The target was a YCII-related domain-containing protein from Microbacteriaceae, and the binder was a nanobody (VHH), numbered sequentially along its chain. All structures and binding effects here came from computation, not from measurement.

Target sequence: MSNFVLAFRSKPDVMATEEEISDWNAWFQKLGGSVVDKGNRIGEVTLLGEGAGANQISGYSVIDASDFSGAVEIAKGCPGLKYGGSVEVGQPIAM

Starting design: QVQLQESGGGLVQPGGSLRLSCAASGTTGALYLLGWYRQAPGKERELVASIYYNGTAKYAESVEGRFTISRDNVKNTLYLQMNSLKPEDTAMYYCRDLWTNSWGQGTQVTVSS

Backbone model:
Amino acid sequence: MSNFVLAFRSKPDVMATEEEISDWNAWFQKLGGSVVDKGNRIGEVTLLGEGAGANQISGYSVIDASDFSGAVEIAKGCPGLKYGGSVEVGQPIAM
Amino acid sequence: QVQLQESGGGLVQPGGSLRLSCAASGTTGALYLLGWYRQAPGKERELVASIYYNGTAKYAESVEGRFTISRDNVKNTLYLQMNSLKPEDTAMYYCRDLWTNSWGQGTQVTVSS
Repeated sequence: MSNFVLAFRSKPDVMATEEEISDWNAWFQKLGGSVVDKGNRIGEVTLLGEGAGANQISGYSVIDASDFSGAVEIAKGCPGLKYGGSVEVGQPIAM
Repeated sequence: QVQLQESGGGLVQPGGSLRLSCAASGTTGALYLLGWYRQAPGKERELVASIYYNGTAKYAESVEGRFTISRDNVKNTLYLQMNSLKPEDTAMYYCRDLWTNSWGQGTQVTVSS
């Protein structure tokens, strides 16, 4: 099992509806022990440097998975994907 | 874990005003979406008003124009200004953090002559 970072991204200035919030809560409950750090929702964002795409960071989590493809399969269930958001899956490396 | 504590309830005559407060603790940041709910005896709990961290608010039709929701993100405090109170506003009023689904214990509002 390894830790993987999920960086959630969404459209600027669009607030999550109560329906989306409910879907997020249900998803995290389903993940259960695979969640290492549920993380936080991110409010105000300032981009320094060049960005990619229209979405901006809106939250993050750390999960456990057996490998990178397992982490990607978990991330595919992320509710943000059906509300116009995106998620980046990253594997930490030792510094 | 977020803890919520309401205050400011009481007995008031029809046409009167009250201001409810809800203090949030157990967090270092502003809460995403907060709401006031109420439950009258024998009825289901219903949404009264909600407000996002950026100040965007929504109101139930029955209270729009009479109630004002507001928040102080520095103090993590939620408010409900209730004007032109009616007997049908009598209920236990609850504060809720909608993201974490955390509830306060409630404060009683009674509107009666």

All three of the nanobody's CDR loops touched the target. In CDR1, Y32 lay against target M15, A16, I21 and R41 and hydrogen-bonded to the A16 backbone, while L33 met I21. In CDR2, Y52, Y53 and N54 gathered around target loop residue M15, with Y52 also bonding to the A16 backbone and Y53 reaching G43. In CDR3, L98 touched target E18, and W99 rested on I21, W24 and R41, its backbone hydrogen-bonded to N25.

## Round 1

The Y52->I/Y53->R variant was set against the starting design, and its predicted binding was far inferior. It could not be placed reliably. Both aromatic rings beside target M15 were gone, and isoleucine could not supply a side-chain hydrogen bond to A16.

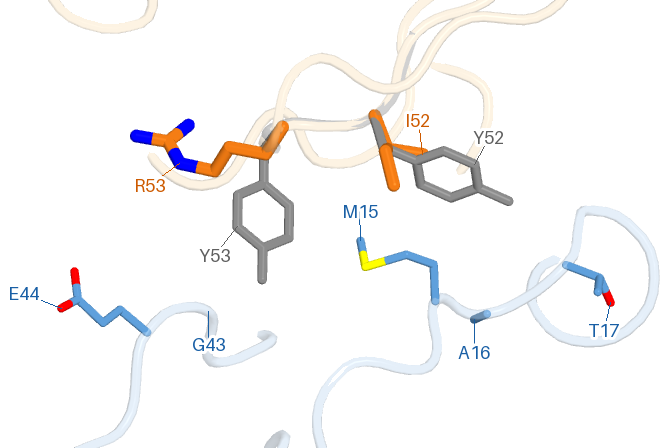
Y52->I/Y53->R laid onto the earlier pose near target M15, A16, G43 and E44, with old side chains gray, new ones orange and target residues blue. Here and below, any dashes link polar atoms that lie close in one sampled model; the text counts only contacts that most of the models share.

## Round 2

Our model suggested that Y53->D severely hindered recognition of the target. No dependable pose emerged. A short, charged aspartate was probably a poor replacement for a ring lying against target M15 and G43, especially with acidic E44 nearby.

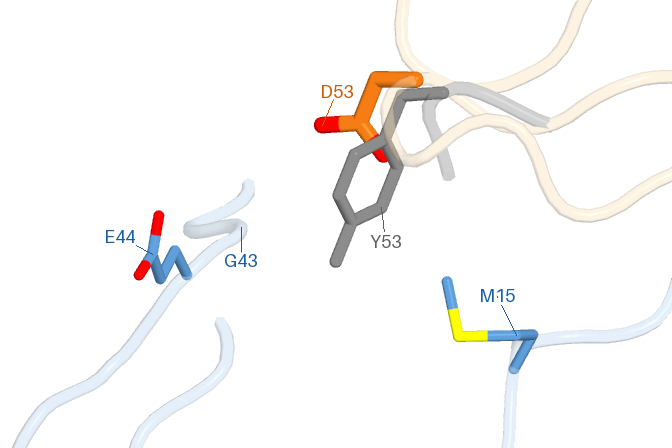
Y53->D beside target M15, G43 and E44.

## Round 3

The Y52->V/Y53->N/N54->Y/L98->G substitutions greatly compromised predicted affinity. The binder's position became uncertain. Every CDR2 contact with target M15 had been altered and the side chain touching E18 removed, so no single cause could be assigned.

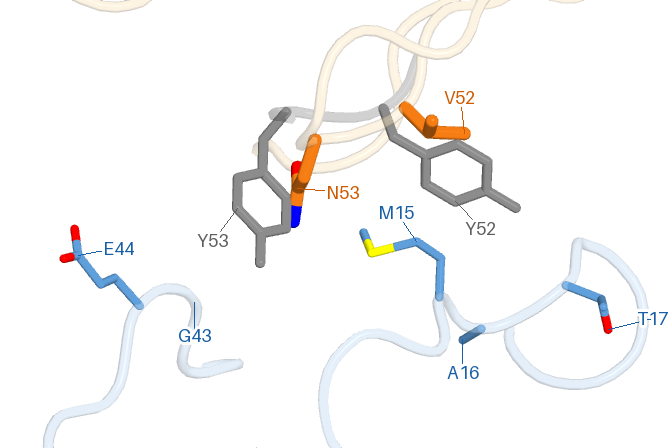
Y52->V/Y53->N laid onto the earlier pose near target M15, A16, G43 and E44.

## Round 4

For G29->Y/Y52->W/Y53->W/L98->E, the computed binding call was an improvement, and this variant became the running best. Y29 made a new contact with target N40. W52 kept the M15 contact and the A16 hydrogen bond, which tryptophan can donate through its ring NH, while W53 lay along G43 and E44. Binder L33 and S50 gained contacts with target E18, the latter a hydrogen bond, and T56 reached M15 as Y32 left it. Broader aromatic coverage may have outweighed placing E98 against the like-charged E18, but no substitution was isolated.

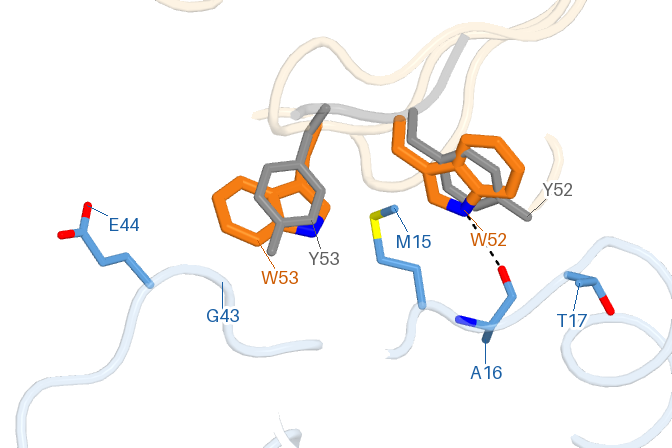
Y52->W/Y53->W beside target M15, A16, G43 and E44.

## Round 5

The thing to know about A30->I was that it sharply weakened the modelled interaction. The complex had no trustworthy arrangement. A30, in CDR1, had made no steady target contact, so the contacts did not explain this.

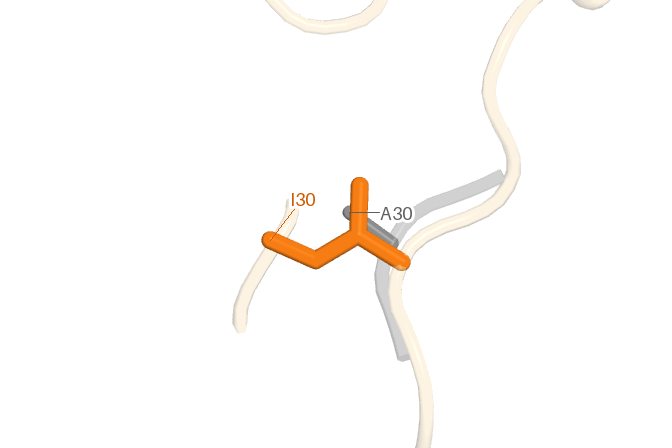
A30->I laid onto the earlier pose, with no target residue close enough to draw.

## Round 6

The binder was altered by T100->S, and its predicted grip tightened. This CDR3 position had no lasting target contact before or after losing its methyl group, so any effect was presumably indirect. S100 was carried forward.

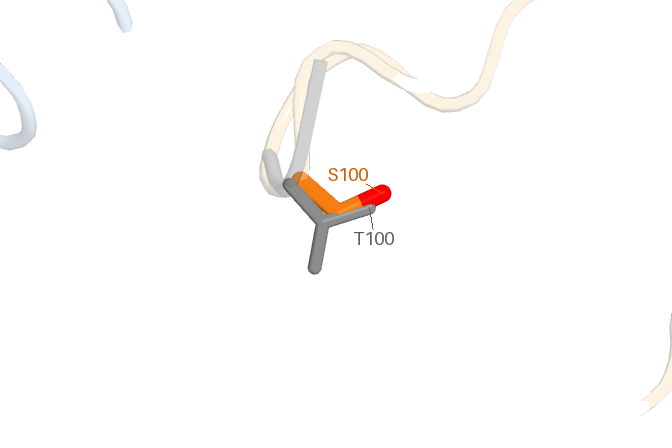
T100->S, with no target residue close enough to draw.

## Round 7

Compared with the running best, Y29->E/K58->Y was predicted to bind far worse. No convincing pose remained. The pair removed the ring on target N40 and a salt bridge from binder K58, in CDR2, to target E18. Either loss could have mattered.

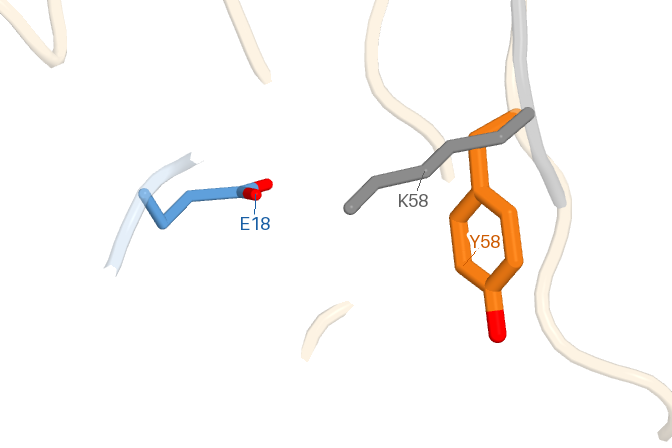
K58->Y laid onto the earlier pose near target E18.

## Round 8

Our model indicated that L33->E strongly hindered recognition. The binder found no settled position. Leucine had sat against target E18 and I21, so glutamate probably put a negative charge beside both another acid and a nonpolar side chain.

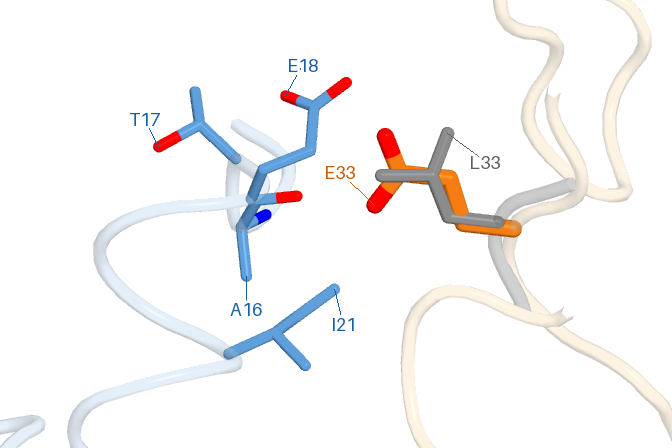
L33->E laid onto the earlier pose near target E18 and I21.

## Round 9

The Y32->L substitution badly compromised expected affinity. The binding geometry was left unresolved. Tyrosine had spanned target A16, I21 and R41 while bonding to the A16 backbone. Leucine kept the hydrophobic character but likely lacked the necessary reach and polar tip.

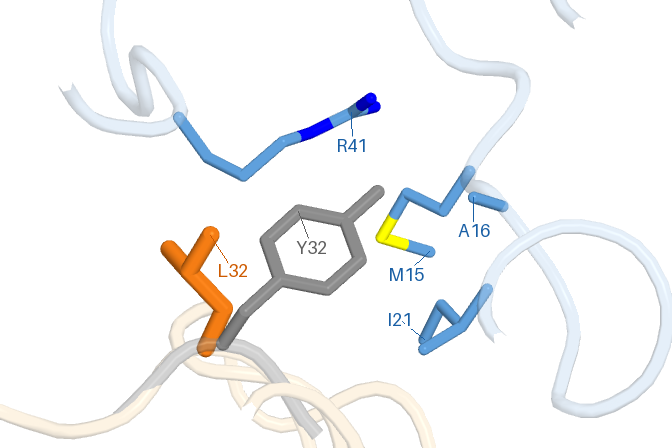
Y32->L laid onto the earlier pose near target M15, A16, I21 and R41.

## Round 10

The computed call for Y29->L/S50->N/E98->R/W99->L was much weaker binding than the running best. No reliable complex formed. Arginine might have complemented target E18, but the variant also changed the serine bonded to E18 and shrank the side chains on N40 and on I21, W24 and R41. Their separate effects were unknown.

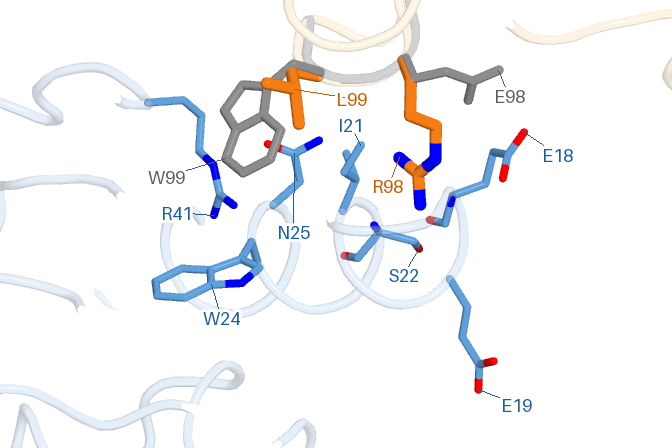
W99->L/E98->R laid onto the earlier pose near target E18, I21, W24, N25 and R41.

## Round 11

What Y29->W/Y32->S did was greatly weaken the predicted interaction. The pose was again uncertain. Position 29, by target N40, stayed aromatic, but serine was probably too short to bridge A16, I21 and R41, consistent with round 9.

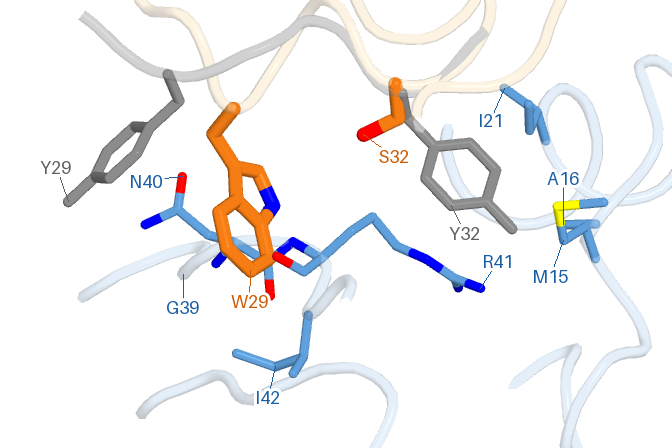
Y29->W/Y32->S laid onto the earlier pose near target A16, I21, N40 and R41.

## Round 12

With the binder altered by W53->L/E98->S, its modelled grip stayed about as it was. L53 only grazed target M15 and G43, where tryptophan had covered G43 and E44. S98 replaced the like-charge pairing with a hydrogen bond to E18 and also touched I21. Binder R96 took over from K58 in the salt bridge to E18, and Y32 regained M15. Gains and losses may have cancelled, and neither substitution was kept.

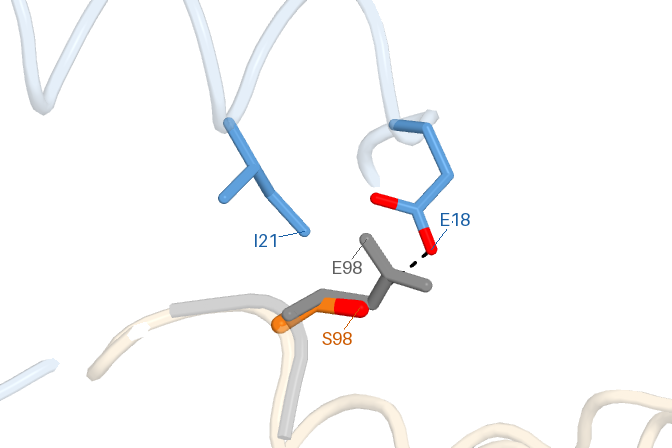
E98->S beside target E18 and I21.

## Round 13

The A30->I/A57->T variant was set against the running best, and its predicted binding was superior. Both substitutions were carried forward. Neither position, in CDR1 and CDR2 respectively, touched the target steadily before or after, though binder E98 gained contact with target I21. I30 had fared badly in round 5, without T57 or S100, and the contacts did not account for the reversal.

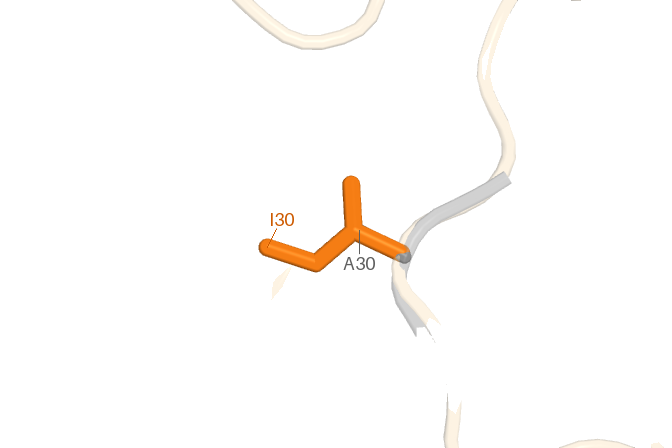
A30->I, with no target residue close enough to draw.

## Round 14

Our model suggested that Y29->L/Y32->W/W52->F/W53->N greatly hindered recognition. The binder could not be located with confidence. Positions 32 and 52 remained aromatic, but phenylalanine had no side-chain donor for target A16, and tryptophan presented its donor differently from tyrosine. The rings on N40 and on G43 and E44 were also lost, leaving the cause open.

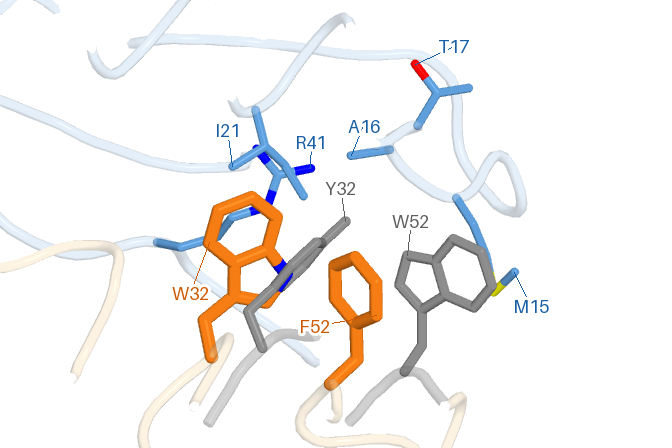
Y32->W/W52->F beside target M15, A16, I21 and R41.

## Round 15

The Y32->E/W52->M substitutions heavily compromised computed affinity. E32 formed a salt bridge with target R41 but gave up A16 and I21, while M52 touched V14 and M15. Neither bonded to the A16 backbone any longer. Binder T56 also lost M15, and E98 lost E18 and I21. The new charge pair apparently could not repay these losses.

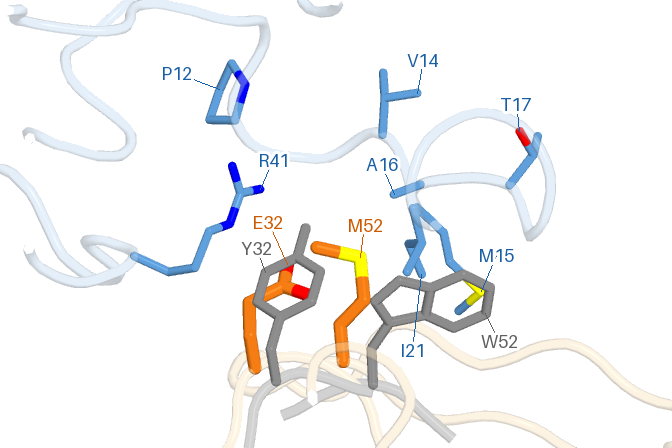
Y32->E/W52->M beside target V14, M15, A16, I21 and R41.

## Round 16

For Y29->H/Y32->L, the predicted call was far weaker binding. No credible pose was found. Histidine put a smaller ring at the position facing target N40, but the loss of Y32 from A16, I21 and R41 may have been enough, as in round 9.

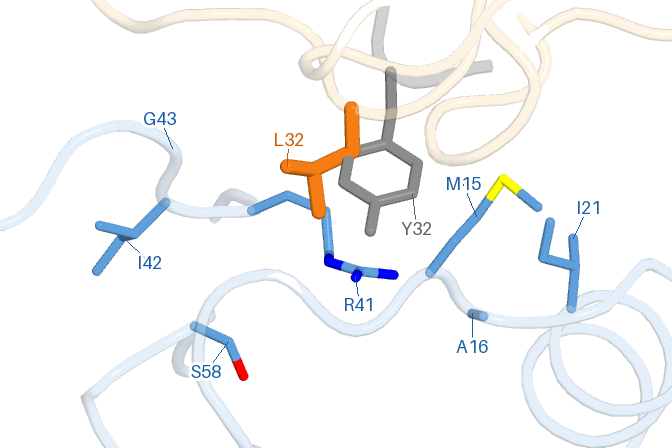
Y32->L beside target M15, A16, I21 and R41.

## Round 17

The thing to note about Y29->H/Y32->F/S50->N/W53->L was that it severely weakened the expected interaction. The binder's placement was unclear. F32 kept the ring but lacked a hydroxyl for target A16. With the contacts to N40, E18, G43 and E44 also altered, that hydroxyl was not tested alone.

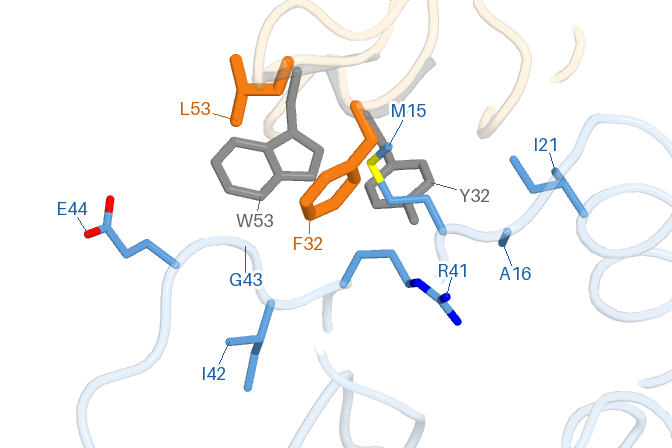
Y32->F/W53->L laid onto the earlier pose near target A16, I21, R41, G43 and E44.

## The final design

The best design came from round 13 and carried G29->Y/A30->I/Y52->W/Y53->W/A57->T/L98->E/T100->S. It was predicted to bind far better than the start, with moderate confidence in its interface.

Final sequence: QVQLQESGGGLVQPGGSLRLSCAASGTTYILYLLGWYRQAPGKERELVASIWWNGTTKYAESVEGRFTISRDNVKNTLYLQMNSLKPEDTAMYYCRDEWSNSWGQGTQVTVSS

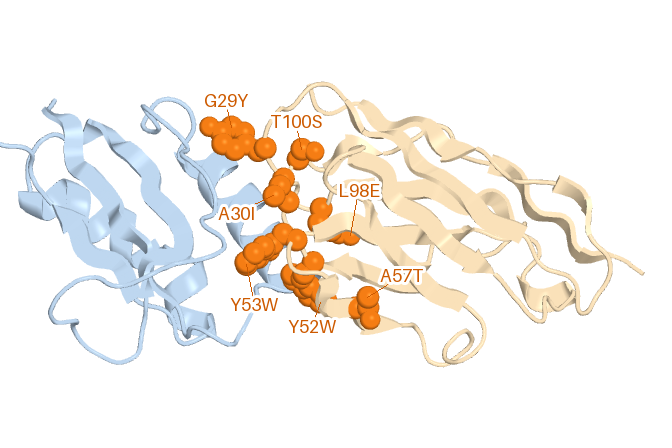
The final complex, with the target pale blue, the binder pale orange and side chains that differ from the start as orange spheres.

The predictions favored aromatic side chains able to hydrogen-bond to the target's A16 backbone: tyrosine at binder position 32, also covering I21 and R41, and tryptophan or tyrosine at 52, on M15 alongside N54 and T56. Every variant lacking Y32 fared far worse. Nonpolar L33 suited the spot by target E18 and I21, and a bulky hydrophobic residue at 53 suited G43, although leucine was tolerated only when paired with S98.

The favored design also placed Y29 on target N40 and W99 on I21, W24 and R41, and met E18 with a hydrogen bond from S50 and a salt bridge from K58. These positions were only changed in combination, so their individual worth stayed uncertain, as did that of E98 and of the indirect I30/T57 pair. S100 helped without steady target contact. The predictions argued against acids at 33 or 53, and against trading the aromatic contacts and hydrogen bonds around A16 for smaller side chains or a salt bridge.